Client: How does a nanobody grip a largely helical surface where greasy side chains lie among acidic ones? My target is a DUF2294 domain-containing protein from Eubacteriales.

Target: MQIGEFKQEIIRVNNKVNIEVFGQGLKSQRVEIFQDKILIIAHNNRVKMLSMVERTDNITSKIMDIALIMEFKDRFITAMEEHLGIKVLTHLKDYDPKSEISASVSILEKPVEELLPTIIVKK

Starting nanobody: QVQLVESGGGLVQAGGSLRLSCAASRRPGILIFDAWFRQAPGKEREFVAKIYAAVRLTTYGDSVKGRFTISRDNAEYLVYLQMDSLKPEDTAVYYCAALVLYIGPGEISLDIYWGQGTQVTVSS

Modelled complex:
Amino acid sequence: MQIGEFKQEIIRVNNKVNIEVFGQGLKSQRVEIFQDKILIIAHNNRVKMLSMVERTDNITSKIMDIALIMEFKDRFITAMEEHLGIKVLTHLKDYDPKSEISASVSILEKPVEELLPTIIVKK
Amino acid sequence: QVQLVESGGGLVQAGGSLRLSCAASRRPGILIFDAWFRQAPGKEREFVAKIYAAVRLTTYGDSVKGRFTISRDNAEYLVYLQMDSLKPEDTAVYYCAALVLYIGPGEISLDIYWGQGTQVTVSS
Repeated sequence: MQIGEFKQEIIRVNNKVNIEVFGQGLKSQRVEIFQDKILIIAHNNRVKMLSMVERTDNITSKIMDIALIMEFKDRFITAMEEHLGIKVLTHLKDYDPKSEISASVSILEKPVEELLPTIIVKK
Repeated sequence: QVQLVESGGGLVQAGGSLRLSCAASRRPGILIFDAWFRQAPGKEREFVAKIYAAVRLTTYGDSVKGRFTISRDNAEYLVYLQMDSLKPEDTAVYYCAALVLYIGPGEISLDIYWGQGTQVTVSS
């Protein structure tokens, strides 16, 4: 697999997980690869229900954001293994509701260039 | 099938103490908080106390602050309300509640589960 194809598969996996967790697709994504690290910067529209909770109970809204990020991390790691056969050691993620920007770093076992020859897209 | 069952209600003299318990069955989804509410005859349901699942942060209604304490035993799925320095104005049906976040196919949702309530009567 070439690196451009690999980035496209990452975008597909990340968007699929976002739909599963937040009920919506990402507005945009940018994927950067640095050896054994995958950085993703994305625009995720703020879910309206979370905005409504924030206006009435800010602490509850923040706890819900944490719970959703934790669920996203678990699903993303699973999806990378199931769809690409890639083991993700950890997925570090945060979301800023004001700017609607999400950011993540995935740490892999090996540099991506060492993994590319062995990647099989599963469907 | 979340079931919440309150116990520990009853009749108590003003100035006395009472401890309510809430037993929960399995909690599907992600528990955000457990809470106590109360409703006196002819009045709207009033927030009493809540405790967040992840961080043990507690908050209280102004009328009970300093007198009531919410706590939780995670291993036993039990939520408590310790009520001290009781006043006749505390007379109400007390309900336990749980706020649960569900992540379903293509959506997220919040559900609140209620117990059936337990009567607390504070005589003067």

Consultant: It has to cover nonpolar surface without leaving buried polar groups unpaired. All structures and binding effects here are computed, not measured. Numbering is sequential along each chain, with no antibody scheme.

Client: Does L57→A/L99→I leave binding unchanged?

Consultant: No, predicted binding goes down. In CDR2, L57 rests against target I59, while L99 in CDR3 grazes target T60. Neither replacement holds a steady contact. Lost nonpolar coverage is a plausible cause, though neither mutation is isolated.

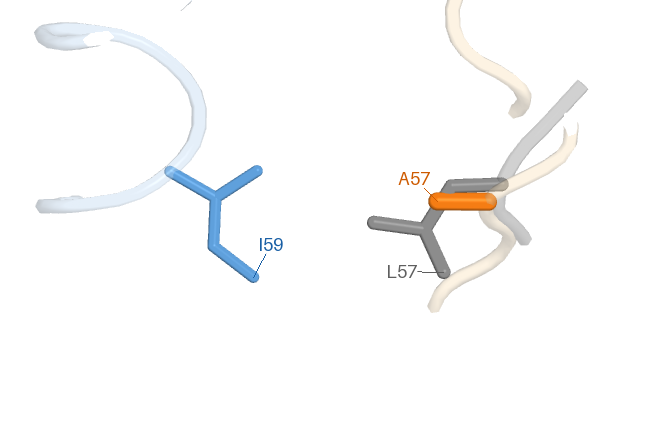
L57→A near target I59, with the old side chain gray, the new one orange and target residues blue. Each close-up shows one of several predicted models, with close polar atoms joined by dashes; the text counts only contacts that most of the models share.

Client: Is the interaction likely to be reinforced by K50→Q?

Consultant: No, likely badly undermined. K50 in CDR2 forms a salt bridge with target D57. With neutral glutamine, no reliable binding pose emerges, which suggests that the charge pair helps position the nanobody.

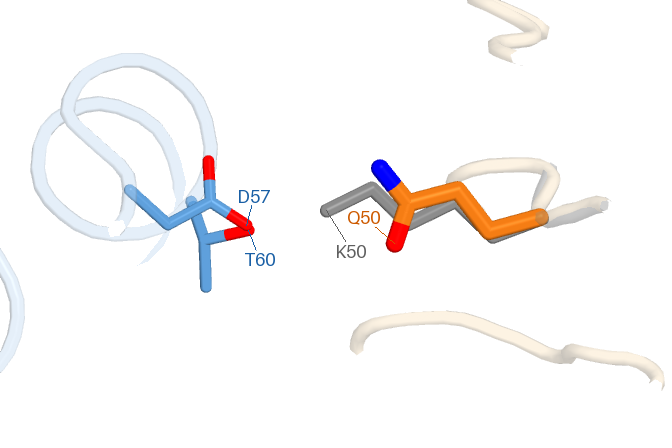
K50→Q, overlaid on the earlier pose, with target D57 and T60.

Client: Is A54→I deleterious to binding?

Consultant: No, it is predicted to be advantageous. Alanine at this CDR2 position makes no lasting contact, whereas isoleucine reaches target I63, I66, A67 and M70. The larger side chain probably covers a hydrophobic stretch of helix that alanine leaves open. This design becomes the running best.

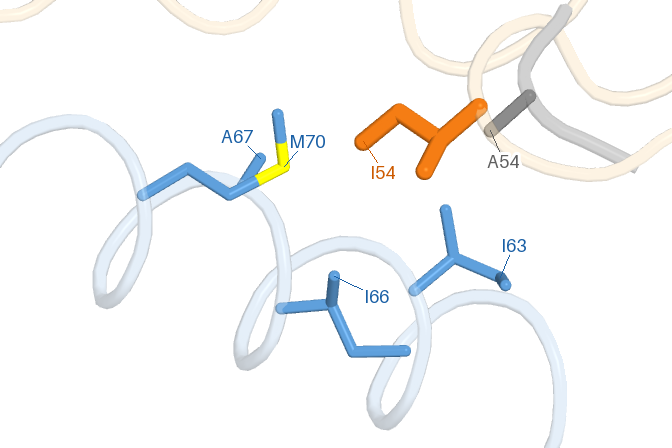
A54→I with target I63, I66, A67 and M70.

Client: Does E107→K/I108→P leave binding unchanged?

Consultant: No, modelled binding goes up, and both CDR3 mutations carry forward. E107 only brushes target G23, while lysine hydrogen-bonds to target Q24. Proline keeps isoleucine's contacts with target V47, M49 and L68 and adds F22. Its ring may both fit this nonpolar patch and stiffen the loop, but the credit belongs to the pair.

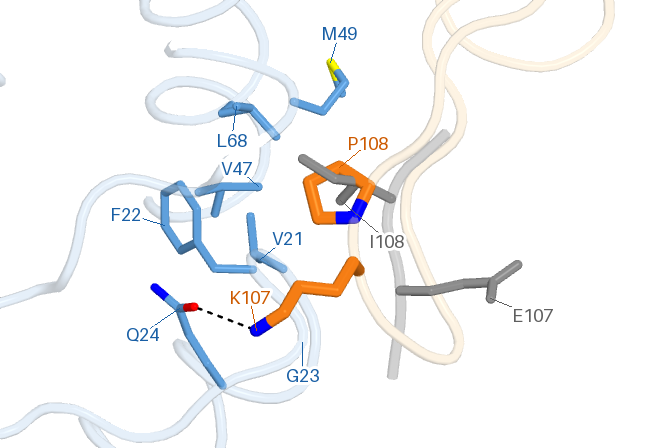
E107→K/I108→P with target F22, G23, Q24, V47, M49 and L68.

Client: Is K107→T likely to reinforce the interaction?

Consultant: No, it is likely left about as is. Threonine trades the hydrogen bond to target Q24 for glancing contacts with F22, G23 and V47, so that bond seems dispensable. The running best keeps lysine.

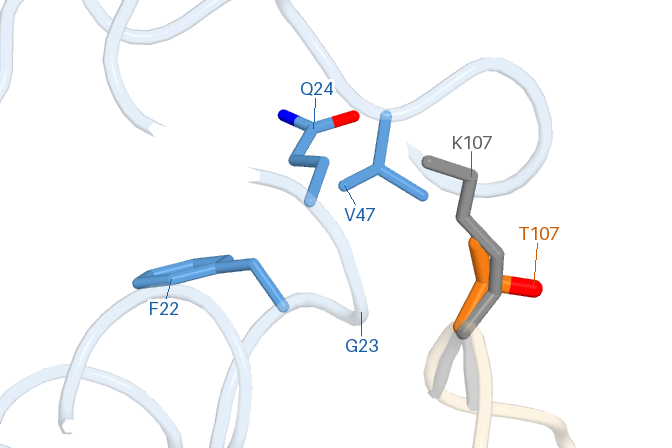
K107→T with target F22, G23, Q24 and V47.

Client: Before I put I54→V on the order sheet, does it hurt binding?

Consultant: Yes, predicted binding suffers. Valine, one carbon smaller, retains target I63 but loses I66 and A67, apparently lacking the reach. Binder I30 also loses target A67, and binder P108 loses target V47.

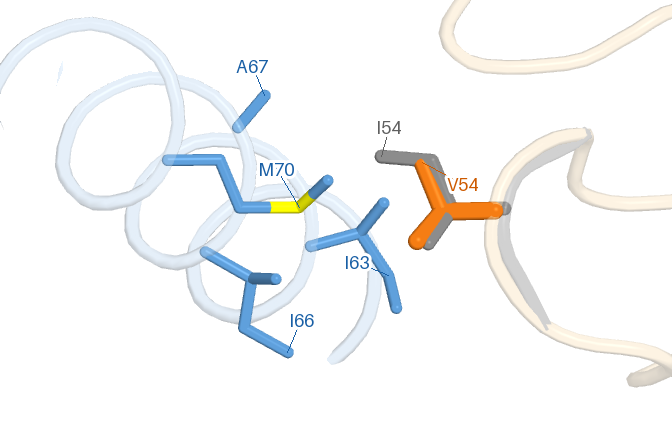
I54→V with target I63, I66, A67 and M70.

Client: Does P108→R leave binding unchanged?

Consultant: No, computed binding falls sharply. Arginine meets target F22 and G23 but gives up V47, M49 and L68, probably because a long, charged side chain suits that greasy patch poorly. Binder I30, I103 and K107 also lose their respective contacts with target A67, E71 and Q24.

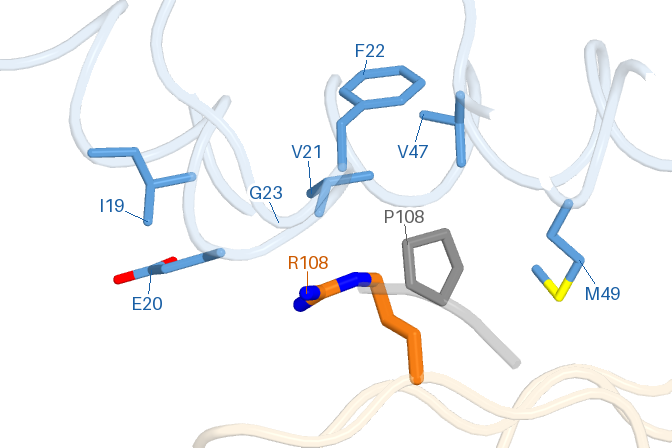
P108→R with target F22, G23, V47, M49 and nearby residues.

Client: Is the interaction likely to be reinforced by P108→V/S109→W?

Consultant: No, likely undermined. Valine keeps target F22 and M49 but loses V47 and L68. Tryptophan, for all its bulk, only skims target M49, as serine does. The links from binder I30 to target A67 and binder K107 to target Q24 also go. Proline's shape may matter, but either mutation could be responsible.

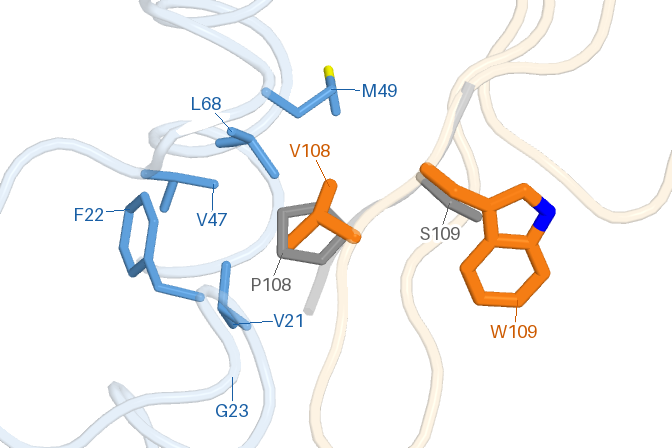
P108→V/S109→W with target F22, V47, M49 and L68.

Client: Is G104→I deleterious to binding?

Consultant: Yes, it is predicted to be. Both residues lie just within reach of target E20, so the local contact explains little. Elsewhere, binder I30, I54 and K107 lose target A67, I63 and Q24, respectively. Perhaps glycine allows a CDR3 backbone shape that isoleucine resists.

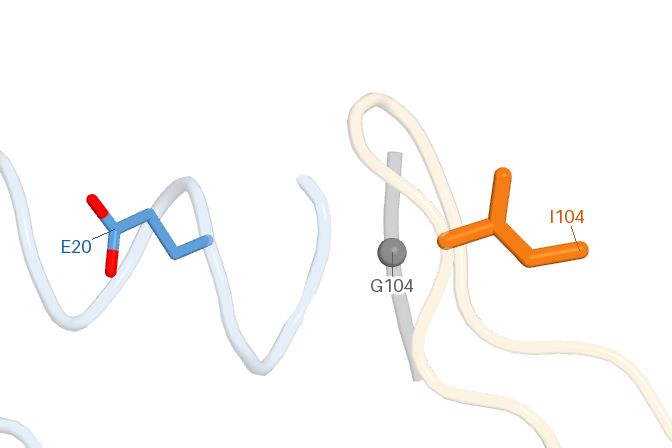
G104→I with target E20.

Client: Before I order Y52→P, does it hurt binding?

Consultant: Yes, expected binding suffers greatly. Y52 in CDR2 lies against target I59, T60 and I63 and hydrogen-bonds to T60, including its backbone. The proline design cannot be placed with confidence. Proline lacks both the aromatic ring and the hydroxyl, and may also distort the loop.

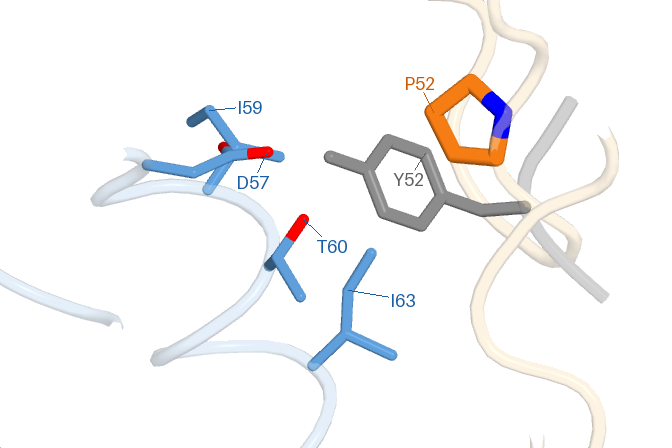
Y52→P with target D57, I59, T60 and I63.

Client: Does Y52→H leave binding unchanged?

Consultant: No, predicted binding drops. Histidine still touches target I63 but loses I59 and both the packing and hydrogen bonds at T60. Its smaller, more polar ring seems to do only part of tyrosine's job.

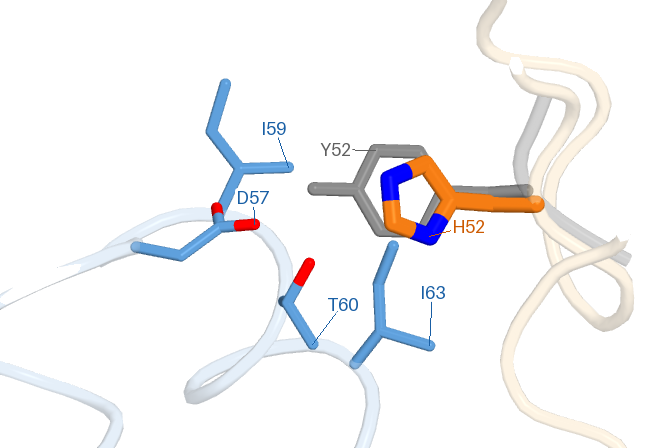
Y52→H with target D57, I59, T60 and I63.

Client: Is K107→L likely to reinforce the interaction?

Consultant: No, it likely stays much the same. Leucine settles against target G23 instead of bonding to Q24, and binder I54 loses target I63. Position 107 appears to accept quite different chemistries, and lysine stays.

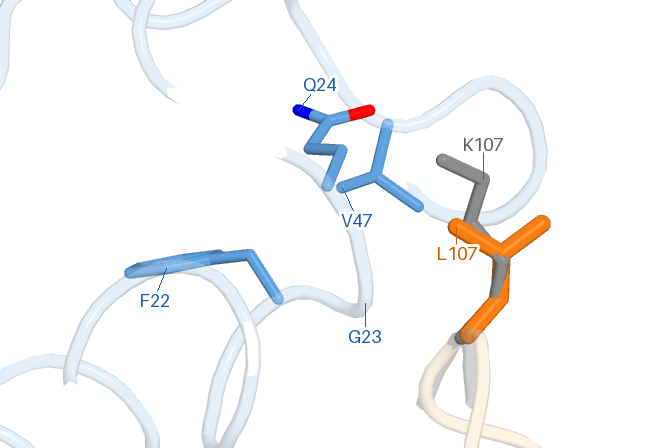
K107→L with target F22, G23, Q24 and V47.

Client: Is Y52→N deleterious to binding?

Consultant: Yes, severely so in the predictions, which yield no dependable pose. Asparagine can form hydrogen bonds, but is probably too short and polar to replace tyrosine across target I59, T60 and I63.

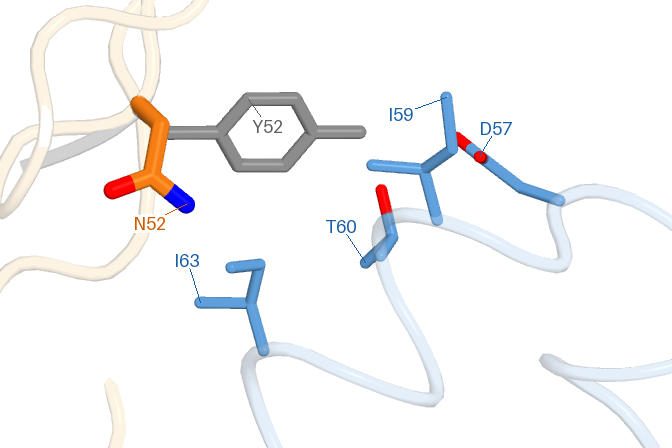
Y52→N, overlaid on the earlier pose, with target D57, I59, T60 and I63.

Client: Before I54→F goes on the order sheet, does it hurt binding?

Consultant: No, it is modelled as essentially neutral. Phenylalanine keeps target I63 and A67 and exchanges I66 for M70. Binder I32 gains target I63, while binder I30 loses target A67. Either large hydrophobic residue seems to cover this helix adequately, and the running best retains isoleucine.

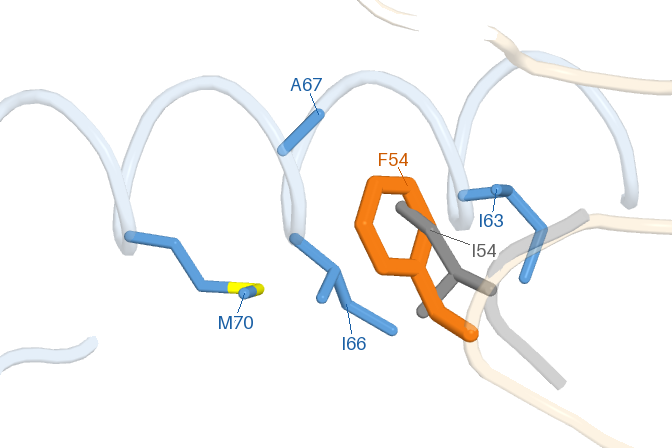
I54→F with target I63, I66, A67 and M70.

Client: Does L110→A leave binding unchanged?

Consultant: No, predicted binding goes up, and this mutation is kept. In CDR3, leucine contacts target M49 and M64, while alanine keeps only M49. Binder L99 and L101 now meet M64, so trimming the side chain may let its neighbours settle closer. Binder I30 shifts from target A67 to E71, while binder I103 and K107 lose target L68 and Q24, respectively.

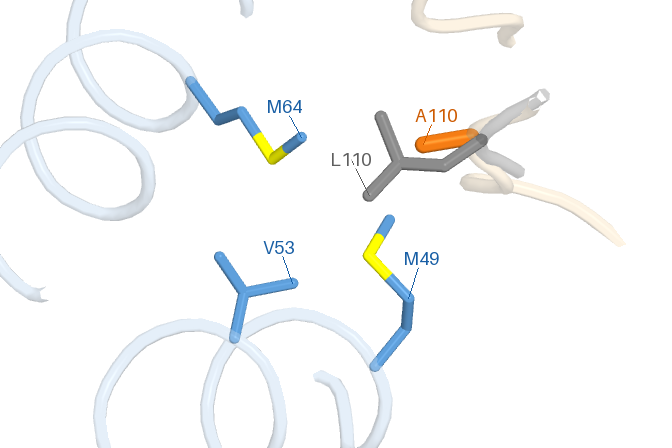
L110→A with target M49, V53 and M64.

Client: Which design comes out best overall?

Consultant: The one carrying A54→I/E107→K/I108→P/L110→A. It is predicted to bind far better than the start, with a confidently modelled interface.

Final nanobody: QVQLVESGGGLVQAGGSLRLSCAASRRPGILIFDAWFRQAPGKEREFVAKIYAIVRLTTYGDSVKGRFTISRDNAEYLVYLQMDSLKPEDTAVYYCAALVLYIGPGKPSADIYWGQGTQVTVSS

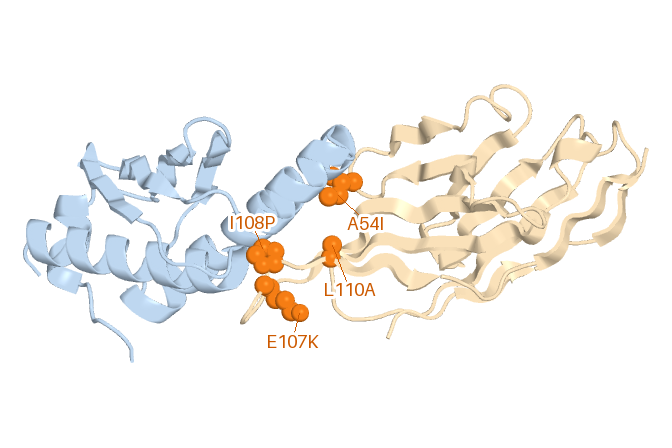
The final complex, with the target pale blue, the binder pale orange and side chains that differ from the start as orange spheres.

Client: So what does this target want from a binder?

Consultant: The predictions favor broad hydrophobic coverage with well-placed polar anchors. In CDR2, that means lysine at 50 to pair with target D57, and tyrosine at 52 to cover target I59 and I63 while hydrogen-bonding to T60. Position 54 does best with isoleucine or phenylalanine, reaching target I63 and A67.

In CDR3, they favor glycine at 104, whose backbone hydrogen-bonds to that of target E20 in the final design, and proline at 108 against target F22, V47 and L68. Small alanine suits 110, with binder L99 and L101 covering target M64. Position 107 accepts lysine, threonine or leucine.

They argue against removing the charge at 50, replacing the tyrosine at 52, shrinking 54, adding bulk at 104, putting arginine at 108, or making the paired mutations L57→A/L99→I and P108→V/S109→W.